# Mutating a minibinder against a prepilin-type processing-associated protein

The target is the prepilin-type processing-associated H-X9-DG protein from Nitrobacteraceae.

Target sequence: MSALMTKPVAAPTAIAVSEHLDRLELTMEGQRLELSAGRLRAACKCAHCLRARIDGVFPAQFDGIAITTVAPIGGYAVNIGFSDGHVRGIYPWAYLLQLSAA

Starting binder sequence: QEFKSFKAEFEQGGDKIDLFFDYVRFKDKDGKIKYLIVGIYYNKKTGEVAYFFPEIESDETDEEKLKKIIIEILKELIKKL

Computed backbone of the complex, before any changes:
């Protein structure tokens, strides 16, 4: 089983959900970054989503998706919940930075 | 379906490691009961993060015993980093 390795990335100095709940807003390394809720949902790497990708049933896009919860995990990641009821997503800071650069 | 996530802390090779994992139970096309596991490794000494995605076959029904099996598998994968 291959592993996804990242270099250390400092925690954001600010993290918030946009007024319309459709974007995650971050201040990372002095830079203001935004990630759409749909993009975050489509990028989820939890076991359930990984299973769905393997089974070929993972949606190509997530329309009308909102962020409902944001909770830090151990200083290195954040758990994000979505309006479709999906609450399993764990996003390390390095992964969020990677997603924002793409 | 109910989703549970779990944490473990341990030391390995002089490093202090946080492990966060979840799993999903499924039946493969041969009818075997399997678990797809996602583990997140965080090294408190170096700040490094890694994902692991092992798949295991197990008929274990006790949740606490299953967690121990999963943790041992993830520890073995971490040794290979």

All structures and effects on binding here are computed predictions, not measurements.

Candidate 1 mutates binder Phe3 to Tyr and Tyr23 to Trp. Phe3, in a loop, rests against target Arg88, while Tyr23 on strand 2 grazes target Ala47. The modeled complex suggests that binding is essentially unchanged, so the starting design remains the parent, the best design so far. Both new rings keep similar contacts, which may explain the tolerance.

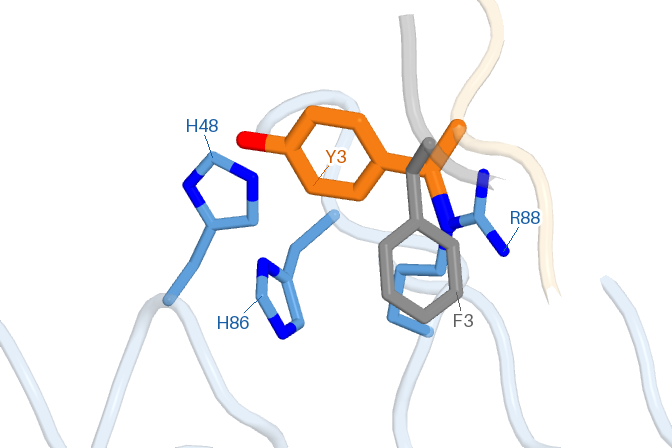
Phe3 to Tyr near target His48, His86 and Arg88, with the old side chain gray, the new one orange and target residues blue. Throughout, dashed lines are the polar contacts of just the one model drawn; some don't hold up in repeat predictions, and the text doesn't count them.

Candidate 2 mutates Tyr51 to Arg and Phe52 to Asp on strand 4. Tyr51 touches target Lys45 and Pro92 and pairs backbones with Leu4; binder Phe52 touches target Ala3. Predicted affinity is lowered. Arg51 hydrogen-bonds to the backbone of target Ile90, but the Leu4 pairing and Ala3 contact disappear, as does the salt bridge from binder Glu55 to target Arg51. These losses probably outweigh the new bond.

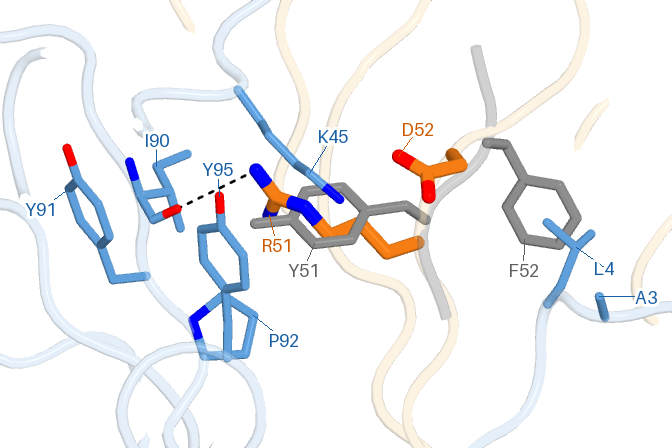
Tyr51 to Arg and Phe52 to Asp, with target Ala3, Leu4, Lys45, Ile90 and Pro92.

Candidate 3 mutates Val24 to Asp on strand 2 and Tyr42 to Leu on strand 3. Val24 lies against target Ala47 and Arg51, and Tyr42 against target Tyr76. The variant gives a predicted affinity loss. Both positions keep their partners, so the cost may come from partly burying a carboxylate or giving up an aromatic pairing.

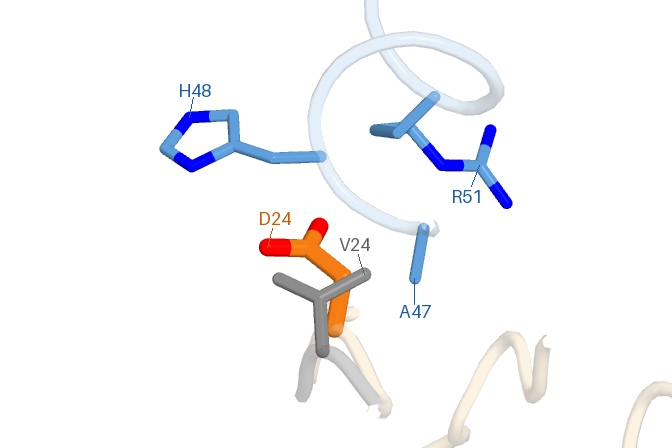
Val24 to Asp, with target Ala47, His48 and Arg51.

Candidate 4 mutates Phe3 to Gln and Glu48 to Arg. Phe3 contacts target Arg88, and Glu48 on strand 4 contacts target Met5. When introduced together, the mutations are predicted to impair binding. Both contacts persist, and Gln3 adds a backbone hydrogen bond to target Arg88. A ring may cover that arginine better, though Arg48 could also be responsible.

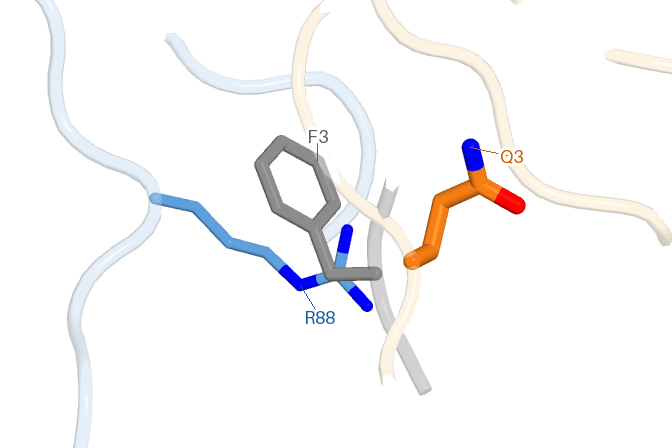
Phe3 to Gln beside target Arg88.

Candidate 5 mutates Phe3 to Asp and Leu36 to Trp. Phe3 meets target Arg88, while Leu36 on strand 3 meets target Leu50 and Arg51. Relative to the parent, this variant is expected to bind far worse. No reliable bound arrangement emerges, so contacts cannot explain the result.

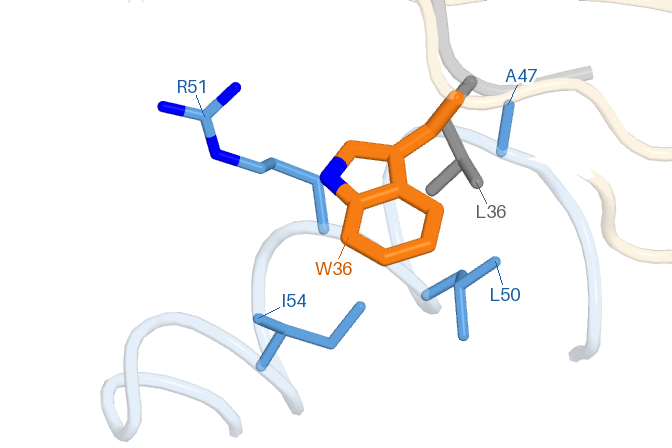
Leu36 to Trp, with target Ala47, Leu50, Arg51 and Ile54.

Candidate 6 mutates Tyr23 to Arg and Val24 to Ile. Tyr23 brushes target Ala47, and Val24 sits against target Ala47 and Arg51. The modeled complex suggests looser binding. Ile24 also reaches target His48, and Arg23 approaches target Arg88. Crowding at the target helix or repulsion between arginines could be the cause.

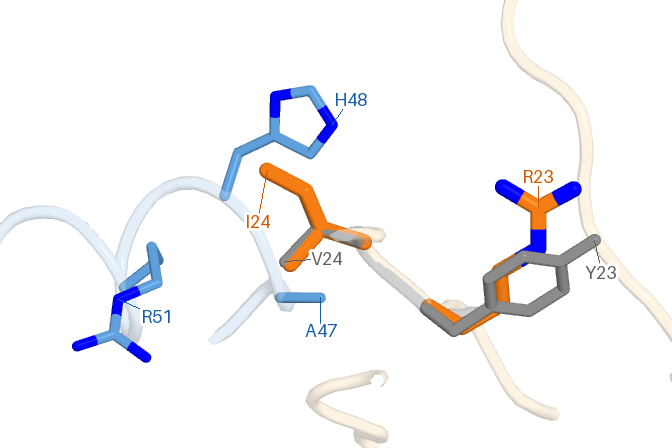
Val24 to Ile and Tyr23 to Arg, with target Ala47, His48 and Arg51.

Candidate 7 mutates Tyr23 to Pro and Glu48 to Lys, replacing a light contact with target Ala47 and packing against target Met5. Predicted affinity is greatly lowered. The binder cannot be placed with confidence. Proline lacks a backbone amide hydrogen and may disrupt strand 2, though the charge reversal could contribute.

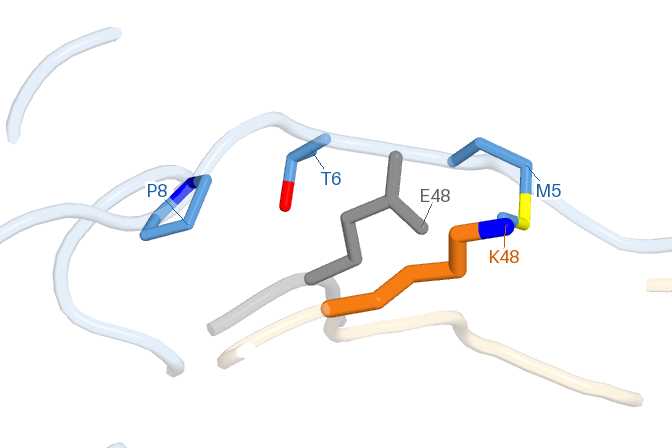
Glu48 to Lys, with target Met5, Thr6 and Pro8.

Candidate 8 mutates Phe26 to Trp and Tyr42 to Leu. Phe26 on strand 2 leans on target Arg51, and Tyr42 on target Tyr76. The result is a predicted affinity loss. Those contacts survive, but binder Phe20 leaves target Ile90. Leu42 also appears in candidate 3, which casts suspicion on it without isolating it.

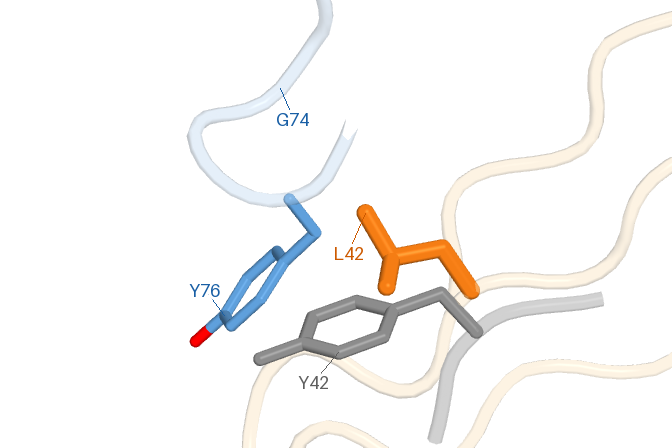
Tyr42 to Leu, with target Gly74 and Tyr76.

Candidate 9 mutates Phe26 to Tyr and Lys67 to Val. Phe26 touches target Arg51; Lys67, in the binder's helix, has no lasting target contact. Together they have no clear effect on predicted binding. Tyr26 keeps the packing and adds a hydrogen bond to target Arg51, which perhaps only replaces one to water.

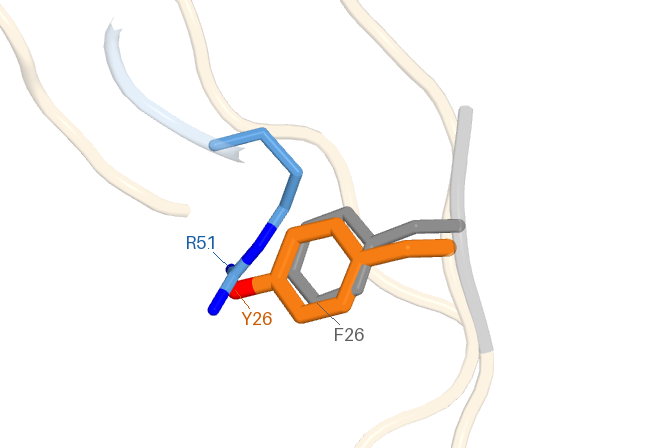
Phe26 to Tyr beside target Arg51.

Candidate 10 mutates Leu36 to Ala and Pro54 to Ile. Leu36 contacts target Leu50 and Arg51, and the loop residue Pro54 contacts target Met1. Relative to the parent, the variant is expected to bind worse. Ile54 still touches target Met1, but Ala36 no longer reaches target Leu50. Lost packing or a more flexible loop could account for this.

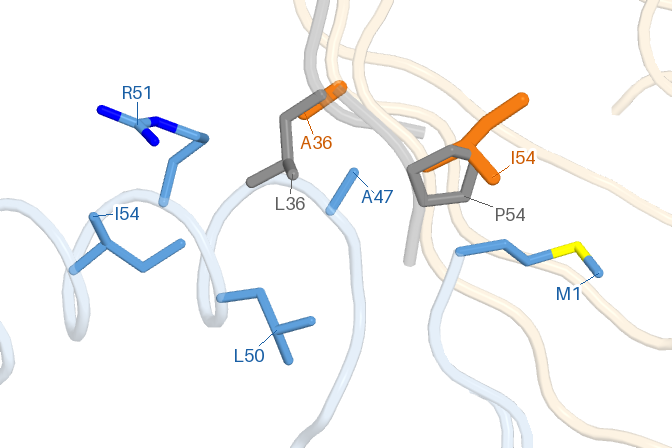
Leu36 to Ala and Pro54 to Ile, with target Met1, Leu50 and Arg51.

Candidate 11 mutates Phe20 to Tyr and Leu36 to Trp. Phe20 on strand 2 covers target Ile73 and Ile90; Leu36 adjoins target Leu50 and Arg51. Modeling suggests much looser binding. There is no trustworthy placement, just as in candidate 5, hinting that their shared Trp36 is too bulky. A hydroxyl may also suit the isoleucine patch poorly.

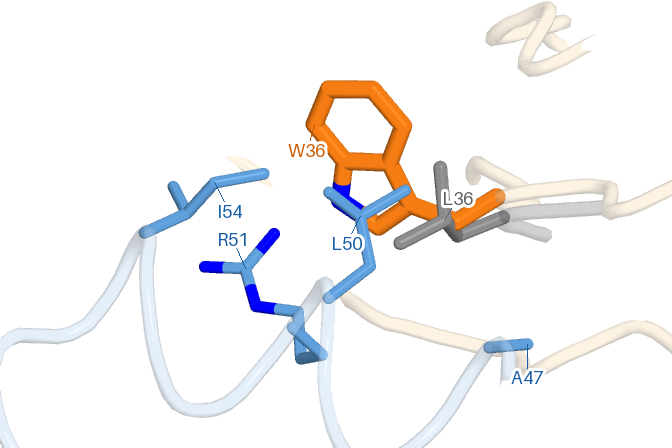
Leu36 to Trp near target Leu50, Arg51 and Ile54.

Candidate 12 mutates Glu2 to Pro and Leu36 to Gln. Glu2, in a loop, has no regular target partner, while Leu36 lies against target Leu50 and Arg51. Predicted affinity is greatly raised, and both mutations pass into the new parent. Gln36 preserves the packing and hydrogen-bonds to target Arg51, and binder Tyr23 gains a backbone hydrogen bond to target Arg88. Glutamine plausibly offers more reach than alanine, less bulk than tryptophan and a polar tip that leucine lacks. Pro2 makes no steady contact but could help indirectly.

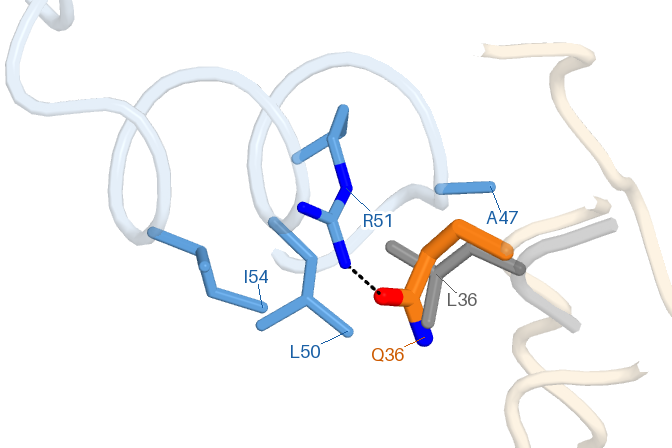
Leu36 to Gln, with target Ala47, Leu50, Arg51 and Ile54.

Candidate 13 mutates Glu48 to Gln and Phe53 to Glu. In this parent, Glu48 skims target Thr6 and Pro8, and the loop residue Phe53 touches target Leu50. The variant gives a predicted affinity gain and becomes the parent. Glu53 still touches target Leu50 and adds a salt bridge to Lys45 and a hydrogen bond to Ser2, while binder Gln48 settles against target Met5. Together these gains seem to outweigh lost backbone hydrogen bonds to target Arg88 and Thr6.

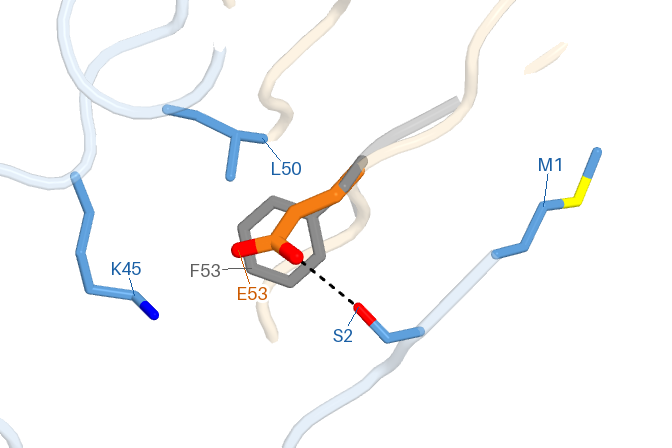
Phe53 to Glu, with target Met1, Ser2, Lys45 and Leu50.

Candidate 14 mutates Pro54 to Ile and Leu81 to Gln. Pro54 now lacks a steady target contact, and the terminal Leu81 grazes target Met5. When introduced, the pair is predicted to impair binding severely. Neither new residue engages much, yet binder Asp18 loses its packing with target Tyr76, and Asp22 with target Cys46 and Ala47. The effect is probably indirect, through a change in how the binder sits.

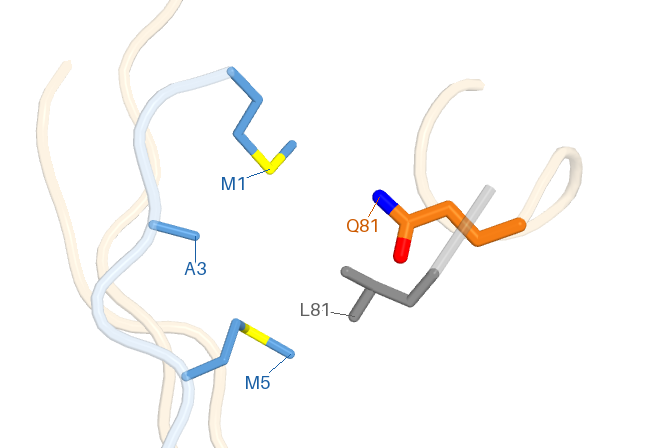
Leu81 to Gln, with target Met1, Ala3 and Met5.

Candidate 15 mutates Tyr51 to Met and Pro54 to Ile. Tyr51 rests on target Lys45 and Pro92, while Pro54 has no regular partner. Relative to the parent, the variant is expected to bind worse. Met51 keeps both contacts and Ile54 reaches target Met1, but binder Asp22 loses its hydrogen bond to the backbone of target Ala47. Removing the proline may again disturb distant contacts.

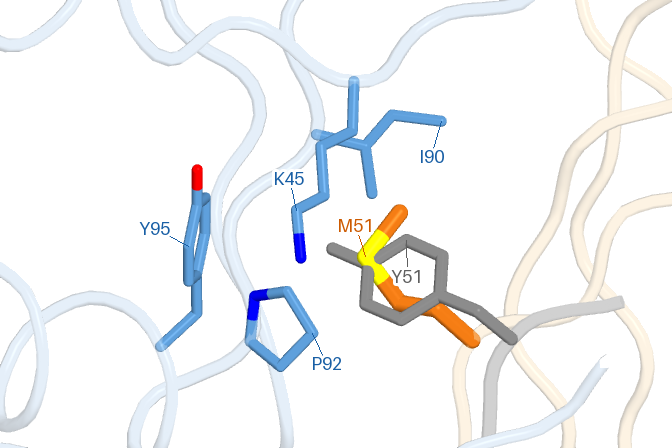
Tyr51 to Met, with target Lys45, Ile90, Pro92 and Tyr95.

Candidate 16 mutates Tyr51 to Met and Leu74 to Phe. Tyr51 touches target Lys45 and Pro92; Leu74 in the helix makes no lasting target contact. The modeled complex suggests about equal binding, and the parent stays. Met51 retains the packing and adds backbone hydrogen bonds with target Ser2, Ala3 and Leu4, while binder Glu53 loses its salt bridge. Methionine thus seems tolerable, pointing to Ile54 as the likelier problem in candidate 15.

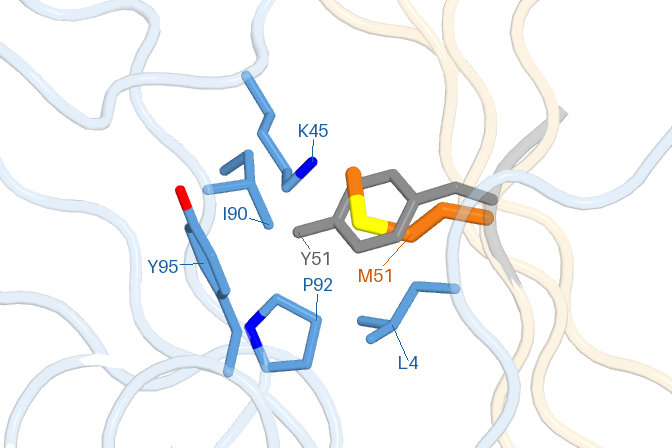
Tyr51 to Met, with target Leu4, Lys45 and Pro92.

Candidate 17 mutates Lys67 to Val and Leu81 to Gln. Lys67 has no consistent target partner, and Leu81 lightly touches target Met5. Predicted affinity is lowered. Gln81 brushes target Ala3, and binder Asp18 and Asp22 lose some packing. Since Val67 appears tolerated in candidate 9, Gln81 is the stronger suspect, though its own contacts do not show why.

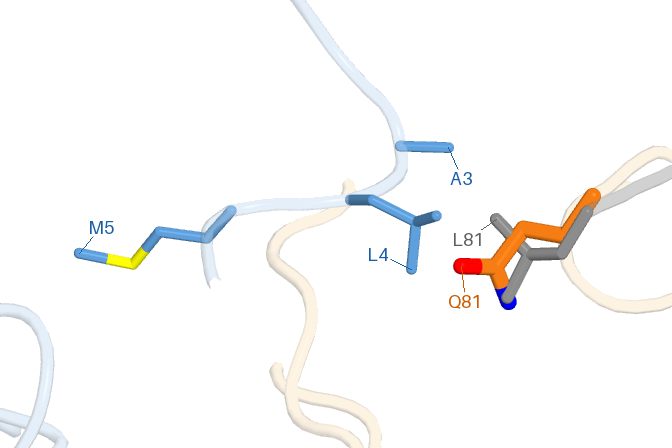
Leu81 to Gln, with target Ala3, Leu4 and Met5.

Candidate 18 mutates Tyr23 to Trp and Pro54 to Ile. Tyr23 skims target Ala47, His48 and Arg88, while binder Pro54 has no steady partner. The variant gives a large predicted affinity loss. Trp23 stays peripheral and Ile54 unengaged, but binder Asp18 and Phe20 lose packing with target Tyr76, and Asp22 with target Cys46. Trp23 appears tolerated in candidate 1, whereas every candidate carrying Ile54 fares worse, suggesting that the proline holds a useful loop shape.

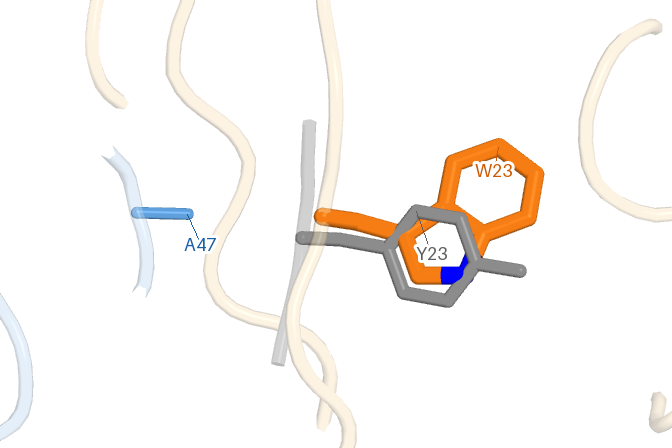
Tyr23 to Trp beside target Ala47.

The best design is candidate 13, which carries Glu2 to Pro, Leu36 to Gln, Glu48 to Gln and Phe53 to Glu. It has a confidently modeled interface and is predicted to bind far better than the start.

Final binder sequence: QPFKSFKAEFEQGGDKIDLFFDYVRFKDKDGKIKYQIVGIYYNKKTGQVAYFEPEIESDETDEEKLKKIIIEILKELIKKL

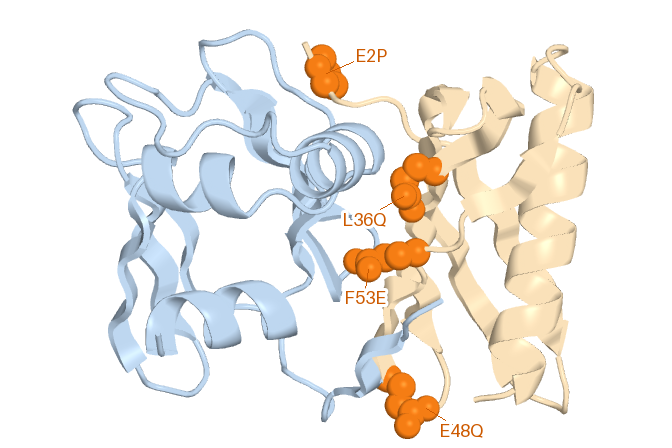
The whole final complex, with the target pale blue, the binder pale orange and side chains that differ from the start as orange spheres.

The predictions favor a binder that meets the target's basic residues with side chains that both pack and make polar bonds: Gln36 at target Arg51, Glu53 at target Lys45 and Asp22 at target Arg88, supported by a salt bridge from Glu55 to target Arg51. Around these, they favor aromatic rings at binder positions 3, 20, 26 and 42, which cover target Arg88, Ile73, Ile90, Arg51 and Tyr76. Compact binder Val24 and Val38 fit against target Ala47, neutral Gln48 meets target Met5, and tyrosine or methionine at binder position 51 covers target Pro92.

They disfavor tryptophan or alanine at binder position 36, aspartate or isoleucine at 24, proline or arginine at 23, positive charge at 48 or 51, and replacing Pro54 or Leu81, even though those two make little direct contact. Because the mutations all come in pairs, each single-position preference remains an inference.